A phenylalanine on a helix, followed directly by an arginine and a glutamate, is the feature to picture first on this target. The ring is greasy, its neighbors are charged, and a binder has to satisfy both. The target is the phage tail tube protein GTA-gp10 from Sphingopyxis, and the binder is a minibinder of 91 residues. Structures and outcomes alike are computed here, not measured: they are plausible, but no experiment has checked them.

Target sequence: MTNATTPSVKIVDIGGTAHTLKFNFGMARLAEQELGVSLMSAFRENSAAMNTISAVWWAALQANHPMSREAADELIDAAGLEQVTTWLVEGLGQYFGGGKASPEGAPGNAPKTGQTHP

Starting binder sequence, the first template: SSSKKWLKRLLKVMEEELEKASEGGKEFMVAMASGFIKVIVARRREEAEEEEEEAEDEVDRLLREFASAKPTDYEAALAYLRRLQEALESN

In silico complex, binder last:
């Protein structure tokens, strides 16, 4: 379910300790593997929405902070669910939303200015 | 725990990410926004019950409406986020 994607890194502070979240293909694959469904499906109608947040959070940590799902959940408790949600929206938005694209080589990236699709 | 400051920041980030989305990313971003809004609604209800608060403000009502409507198209989702921001600014 990926269109134009832009890998990104986000450094966040939890309890005074820096953690690195990585939003890339590997994160998406790990999250979908854990959930057993596509991320699109998980977000649309997943009755276990907390599990979706937990799996994506865990997956985003793995490249730089390998840990168990349970340890990642403890970090959610420490940072706060709403804070984690904000960080995930930012990272998933950069990755899946098309974020910053090359100015001239990136179809579909249309700033507000007078671009047109001739 | 949620406060209006966190909620205002989160909803602003959602709106910005939706507005920046490429054509191919819009569908995912709408799904993502809807999913996170459902979680926020559930958590805010739990907090209100723990504190025995019975009055629901306009922001909470709008969040429930968004979660119930389950917008599936980009323009509808943006419209809900804009209404939420307006309500947050009046509170």
């Amino acid at each position: 379910m990926t269109n134009a994607t832009t890998p990104s890194v986000k450094i966040v502070d939890i309890g005074g300790t820096a953690h690195t979240l990585k939003f890339n293909f590997g994160m998406a694959r790990l999250a979908e593997q854990e959930l057993g469904v596509s991320l699109m499906s998980a977000f649309r109608e997943n009755s276990a929405a907390m599990n979706t947040i937990s799996a994506v959070w865990w997956a985003a940590l793995q490249a730089n902070h390998p840990m168990s799902r349970e340890a990642a959940d403890e970090l959610i408790d420490a940072a706060g669910l709403e804070q984690v949600t904000t960080w995930l929206v930012e990272g998933l938005g950069q990755y899946f939303g098309g974020g910053k694209a090359s100015p001239e080589g990136a179809p579909g990236n249309a700033p507000k200015t007078g671009q047109t699709h001739p | 725990s949620s406060s209006k400051k966190w909620l205002k920041r989160l909803l602003k980030v959602m709106e910005e990410e939706l507005e920046k989305a490429s054509e191919g990313g819009k569908e995912f971003m709408v799904a993502m926004a809807s999913g996170f809004i459902k979680v926020i609604v559930a958590r805010r209800r739990e907090e209100a019950e723990e504190e025995e608060e019975e009055a629901e403000d306009e922001v909470d009502r709008l969040l429930r409406e968004f979660a119930s409507a389950k917008p599936t198209d980009y323009e509808a989702a943006l419209a809900y986020l804009r209404r939420l921001q307006e309500a947050l600014e009046s509170n």

The phenylalanine is F43 of the target, with R44 and E45 after it. Around it lie more greasy residues, among them I53, L88, V89, L92 and F96, while E82, Q83 and E90 add polar and charged edges and G97 and G98 mark a tight turn. The binder meets this surface with helix 1, a short loop, and helix 2.

Claim: the variant with E17D and E27F is a better binder than the template. Agree or disagree?

Disagree; it is predicted to bind far worse, so the template stays as it was. In the template, the binder's E17 on helix 1 lies against target V89, and E27 near the start of helix 2 touches target M40 and R44, with a salt bridge to R44. In the variant, neither D17 nor F27 is placed with confidence. One likely factor is that phenylalanine has no charge to offer R44, but the replacements come together and the blame can't be divided.

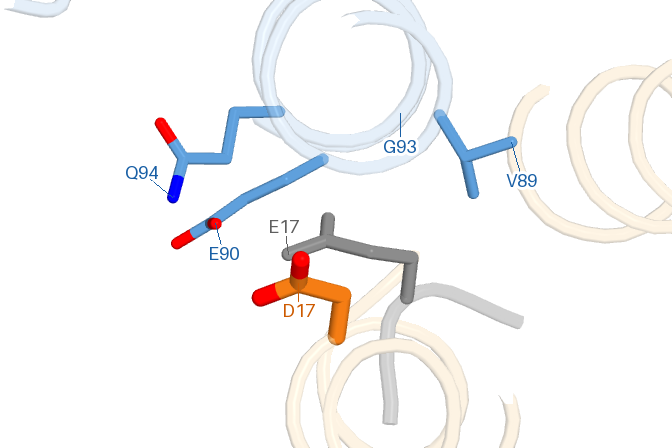
E17D on the binder, shown beside target V89 and E90. The close-ups each come from a single predicted structure, whose polar contacts are dashed; the text counts only contacts that most of the models share.

Assuming the variant with E17Y and the binder's own R44 changed to histidine (R44H) were built, would it beat the template at binding the target?

Probably not; it is expected to fall short, and the template is unchanged. Y17 leaves target V89 and leans on E90 and G93 instead. The binder's R44, on helix 2, only grazes target E82, and H44 has no lasting contact at all. Elsewhere, W6 loses Q83, L10 loses T86 and F36 loses L88. Tyrosine is much bulkier than glutamate, which may disturb how helix 1 sits, though the pairing leaves this open.

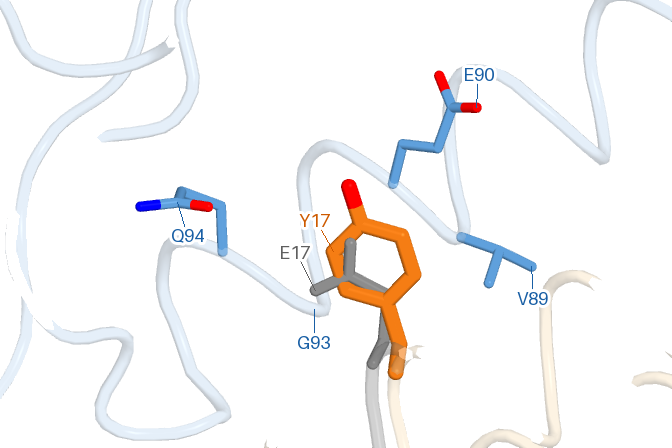
E17Y on the binder, shown beside target V89, E90 and G93.

Does A21T improve binding, or is it a liability?

Neither; it is predicted to be neutral, and the template keeps A21. This residue sits in the loop between the helices, against target G97, and T21 rests on the same glycine. Threonine is only modestly larger than alanine, so there is probably room for it here.

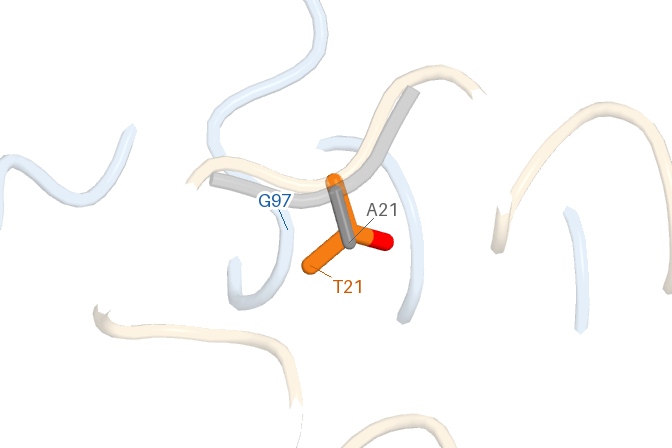
A21T in the binder's loop, shown beside target G97.

Claim: the W6L variant is a better binder than the template. Agree or disagree?

Agree; it is predicted to bind better, and L6 joins the template. Position 6 is near the start of helix 1, at the edge of the site. W6 lies against target Q83, while L6 lies against neighboring E82. Swapping one contact for another doesn't explain the gain. Perhaps the smaller leucine simply sits more easily at this polar edge.

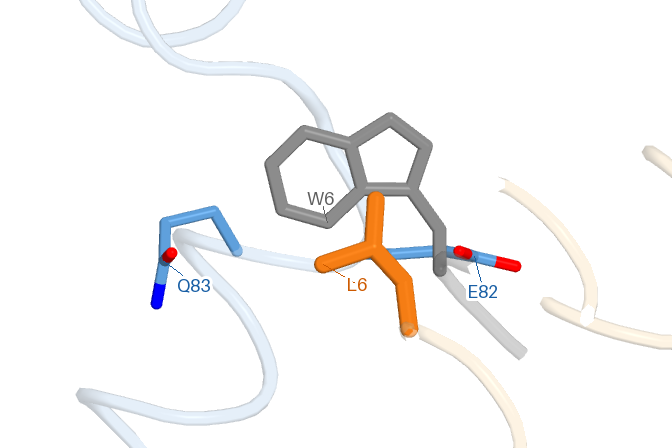
W6L on the binder, shown beside target E82 and Q83.

Assuming the variant with G24E and G35S were built, would it beat the template at binding the target?

Most likely, yes; the model favors it, and both replacements enter the template. G24, at the start of helix 2, has no lasting contact, and E24 does little more than brush target T2. G35, farther along the helix, skims target F43 and N46. S35 settles against F43 and hydrogen-bonds to N46, although A31 loses its contact with target R44. Serine's polar hydroxyl, absent in glycine, plausibly helps, but E24 may contribute too.

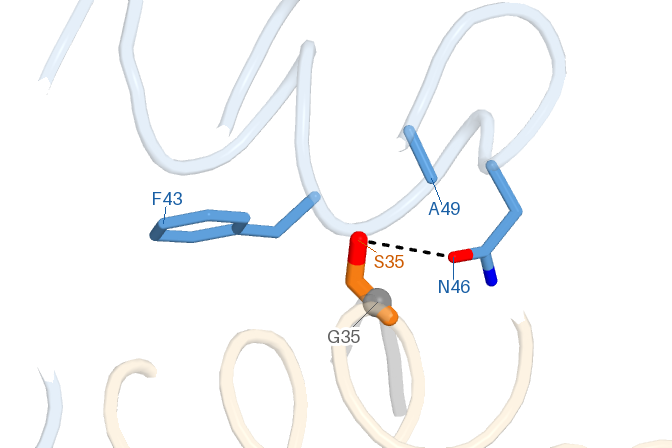
G35S on the binder, shown beside target F43 and N46.

Does the pair S3N and E17H improve binding, or is it a liability?

It's a liability, and a large one by prediction; the template stands. N3, near the start of helix 1, grazes target E82 just as S3 does. H17 gives up V89 and E90 for G93, G97 and G98, and its side chain hydrogen-bonds to the backbone of G97 and G98. R9 also gains contact with T86. These added contacts don't explain the large loss; they show only that more contacts need not mean a better predicted binder.

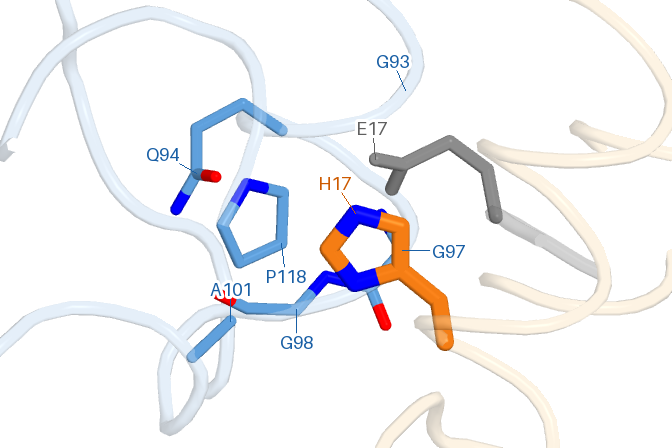
E17H, with the old binder laid onto the new pose, beside target G93, G97 and G98.

Claim: the variant with E27P and F36I is a better binder than the template. Agree or disagree?

Agree; it is predicted to bind better, and both replacements carry forward. E27 touches target M40 and holds a salt bridge to R44; P27 only skims M40. In the middle of helix 2, F36 reaches target F43, I53, T85, L88, V89 and L92, whereas I36 keeps only I53 and T85. In return, A31 gains F43 and R44, and the S35 side chain trades its hydrogen bond to N46 for one to the backbone of F43. The smaller isoleucine may let these neighbors settle closer, but the separate effects of P27 and I36 are unknown.

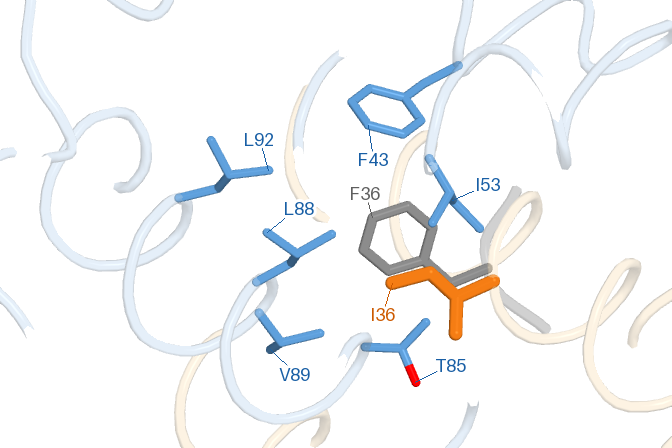
F36I on the binder, shown beside target F43, I53, T85 and L92.

Assuming the variant with E24W and M29F were built, would it beat the template at binding the target?

Probably not; it is predicted to fall short, and the template is kept. E24 grazes target M1 and N3, while W24 finds no lasting contact. On helix 2, M29 sits against G93 and G97; F29 keeps G93, adds L92 and F96, and leaves G97. L10 gains E82, but A21 loses G97 and S22 loses its side-chain hydrogen bond to that glycine's backbone. The stiff, bulky ring of F29 may hold the binder's loop away from the turn, though W24 could share the blame.

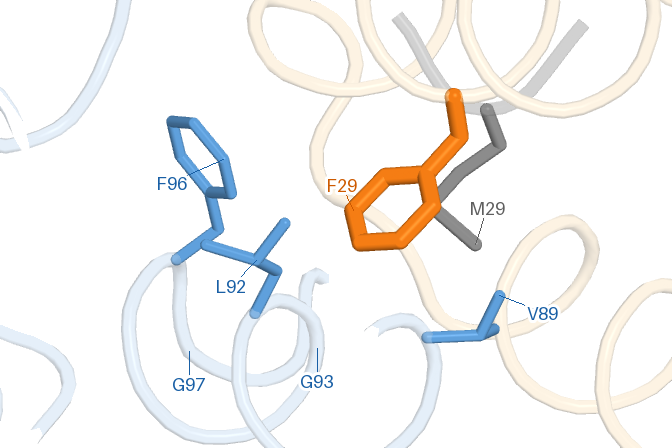
M29F on the binder, shown beside target L92, G93, F96 and G97.

Does the pair M32L and K70R improve binding, or is it a liability?

Neither; it is predicted to be neutral, and the template doesn't change. On helix 2, L32 touches the same target residues as M32: F43, V89 and L92. K70 lies in a later loop, where its side chain hydrogen-bonds to the backbone of target R44 and E45 and rests on N46. R70 keeps all of this and adds a hydrogen bond from its own backbone to R44, though its positive charge now sits near that of R44. Each replacement keeps the general character of the old side chain, greasy or positive, which fits the even result.

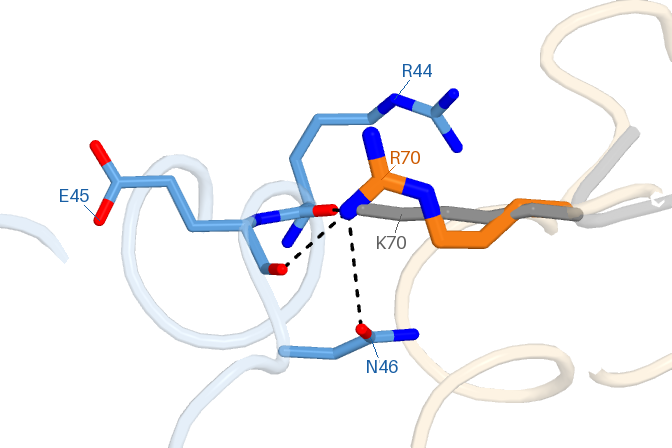
K70R in the binder's later loop, shown beside target R44, E45 and N46.

Claim: the variant with L10W and I40R is a better binder than the template. Agree or disagree?

Disagree; it is predicted to bind far worse, and the template holds. W10, on helix 1, keeps target T85 and T86 and adds V89. R40, on helix 2, gives up L81 but gains a salt bridge to E82. E17 also gains G93, F28 gains L92, and the S22 side chain hydrogen-bonds to the backbone of F96 instead of G97. Against that, R9 loses its salt bridge to E90 and A21 loses G97. Tryptophan's extra bulk may shift the helices, but the arginine could matter as much.

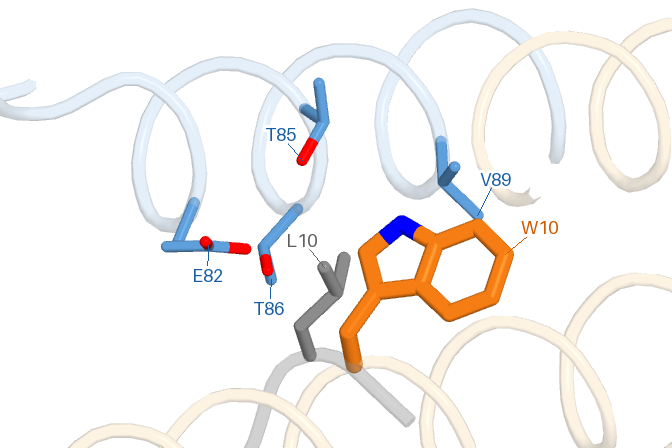
L10W on the binder, shown beside target T85, T86 and V89.

Assuming the V39L variant were built, would it beat the template at binding the target?

Probably not; it is predicted to fall short, and V39 remains. This residue on helix 2 nestles against target A49, M50, I53 and L81. L39 keeps M50 and L81 but loses A49 and I53. Nearby, A31 loses F43, the S35 side chain loses its hydrogen bond to the F43 backbone, and K38 loses one to the N46 backbone. Nothing else is replaced, so the loss belongs to this position. Leucine is longer than valine and probably fits this spot less well.

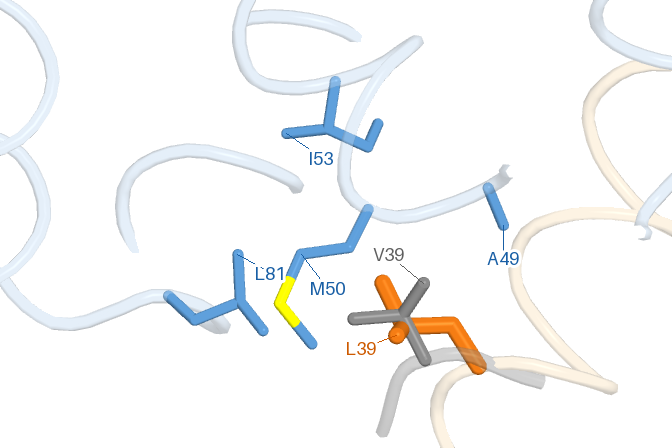
V39L on the binder, shown beside target A49, M50, I53 and L81.

Does the pair V13A and M32L improve binding, or is it a liability?

Neither; it is predicted to be neutral, so the template stays put. V13, on helix 1, rests on target T86, V89 and E90; A13, being smaller, merely skims them. L32 holds the same F43, V89 and L92 as M32. R9 also loses its salt bridge to E90, and the contacts don't show why these losses cost so little.

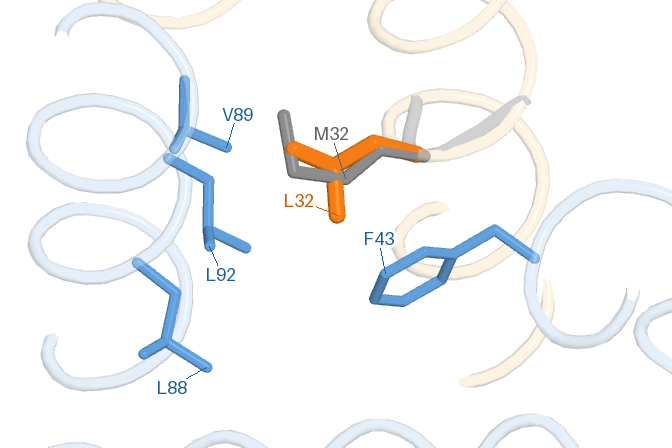
M32L on the binder, shown beside target F43, V89 and L92.

Claim: the M32L variant is a better binder than the template. Agree or disagree?

Disagree; the two are predicted to be about equal, and M32 stays. Tested alone, L32 again touches target F43, V89 and L92. Methionine and leucine are both greasy and similar in size, so either probably serves.

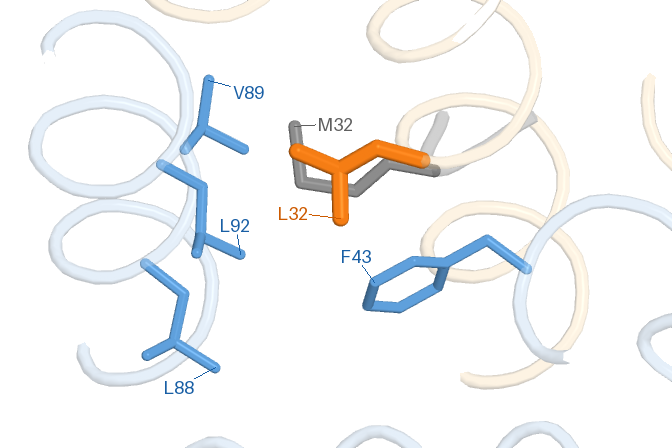
M32L as a single replacement, shown beside target F43, V89 and L92.

Assuming the variant with R43D and K70R were built, would it beat the template at binding the target?

Probably not; they'd be about even by prediction, and the template is retained. Both R43 and D43, on helix 2, lie against target L81. R70 keeps the side-chain hydrogen bonds to the backbone of R44 and E45, adds a backbone one to R44, and hydrogen-bonds to N46, again with its charge near that of R44. Since L81 is uncharged, reversing the charge at position 43 probably matters little.

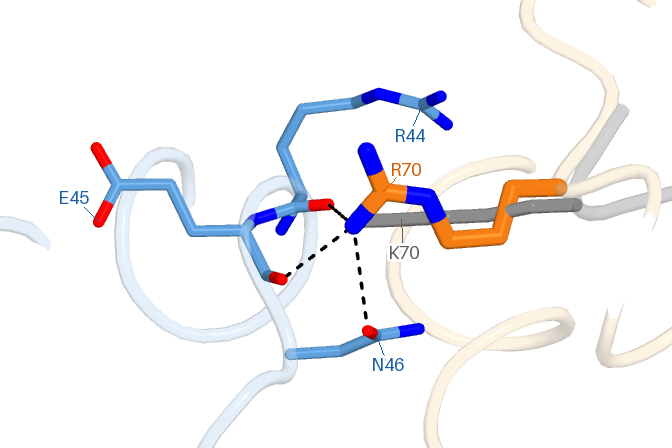
K70R in the binder's later loop, shown beside target R44, E45 and N46.

Does the pair F28P and V30M improve binding, or is it a liability?

It's a liability, with a large predicted loss, and the template is untouched. F28, on helix 2, sits among target L39, M40, F43 and F96, while V30 only grazes R44. Neither P28 nor M30 is placed with confidence. Proline is smaller and lacks the aromatic ring, so it probably can't fill the space F28 occupies, though M30's share is unknown.

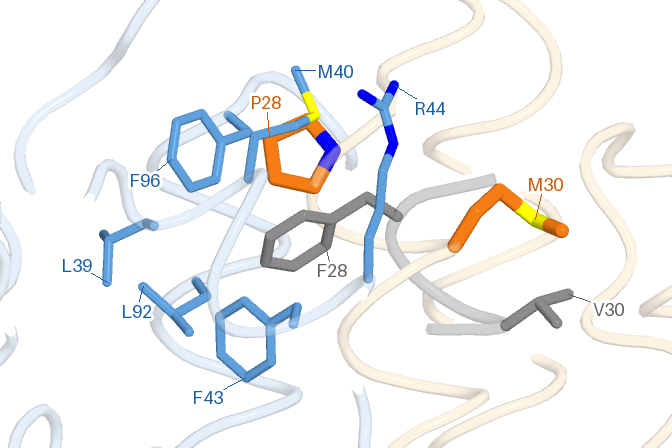
F28P and V30M on the binder, shown beside target L39, M40, F43, R44 and F96.

Claim: the V13A variant is a better binder than the template. Agree or disagree?

Disagree; it is predicted to be about equal, and V13 stays. A13 only skims target T86, V89 and E90. R9 gives up its salt bridge to E90 but gains a hydrogen bond to Q83 and contact with T86. Those new R9 contacts may offset what the smaller alanine loses.

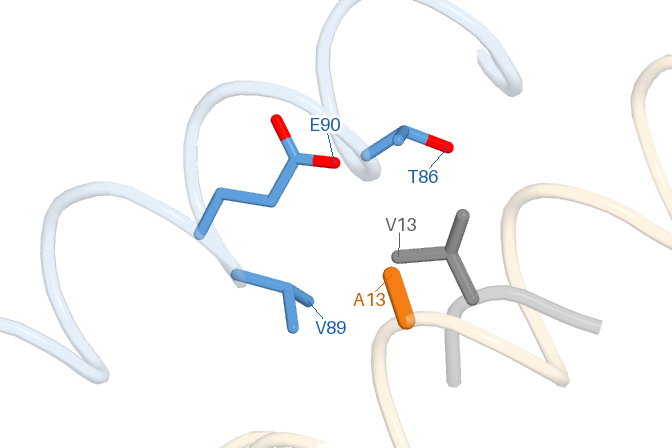
V13A on the binder, shown beside target T86, V89 and E90.

The overall best is therefore the template that took shape with E27P and F36I, which also carries W6L, G24E and G35S. It is predicted to bind far better than the starting design, with a confidently modelled interface.

Best binder sequence: SSSKKLLKRLLKVMEEELEKASEEGKPFMVAMASSIIKVIVARRREEAEEEEEEAEDEVDRLLREFASAKPTDYEAALAYLRRLQEALESN

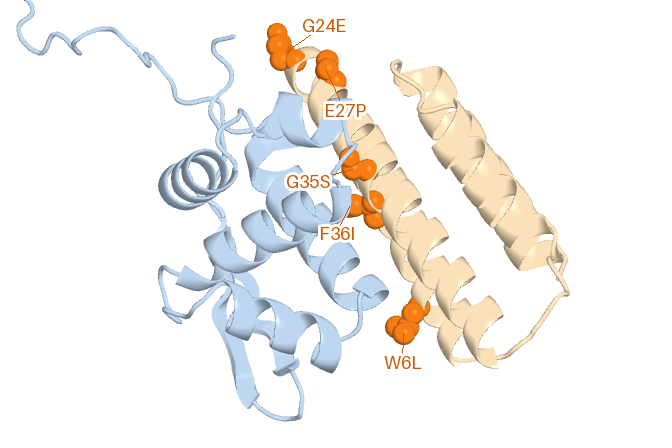
The whole final complex, target pale blue and binder pale orange, with the side chains that differ from the start as orange spheres.

What does this target want from a binder? The predictions favor a greasy helix 2 face. F28 fills the space among L39, M40, F43 and F96, and losing it goes with a large predicted drop, though V30M comes along. V39 should stay compact, since leucine alone is predicted to be worse. Position 32 accepts methionine or leucine. S35 and I36 sit in the best design, but each arrives with a partner, so their own worth is uncertain.

On helix 1, the predictions favor leucine over tryptophan at position 6, and either valine or alanine at 13. Glutamate at 17 looks worth keeping: aspartate, tyrosine and histidine all accompany losses, each alongside another replacement. L10 is a sensible choice against T85 and T86, as tryptophan there appears only in a much weaker pair.

Near G97, a small residue suits position 21, and S22 supplies hydrogen bonds to the glycine's backbone. At position 70, a positive side chain reaches the backbone of R44 and E45, and lysine and arginine look interchangeable. The salt bridge from R9 to E90 appears helpful but not essential, since V13A loses it and still comes out even.

What to avoid is extra bulk where the fit is close, as at position 39 and perhaps 10 and 29, and proline in place of F28. Nor should contacts simply be tallied: E17H gains several and still accompanies a large predicted loss.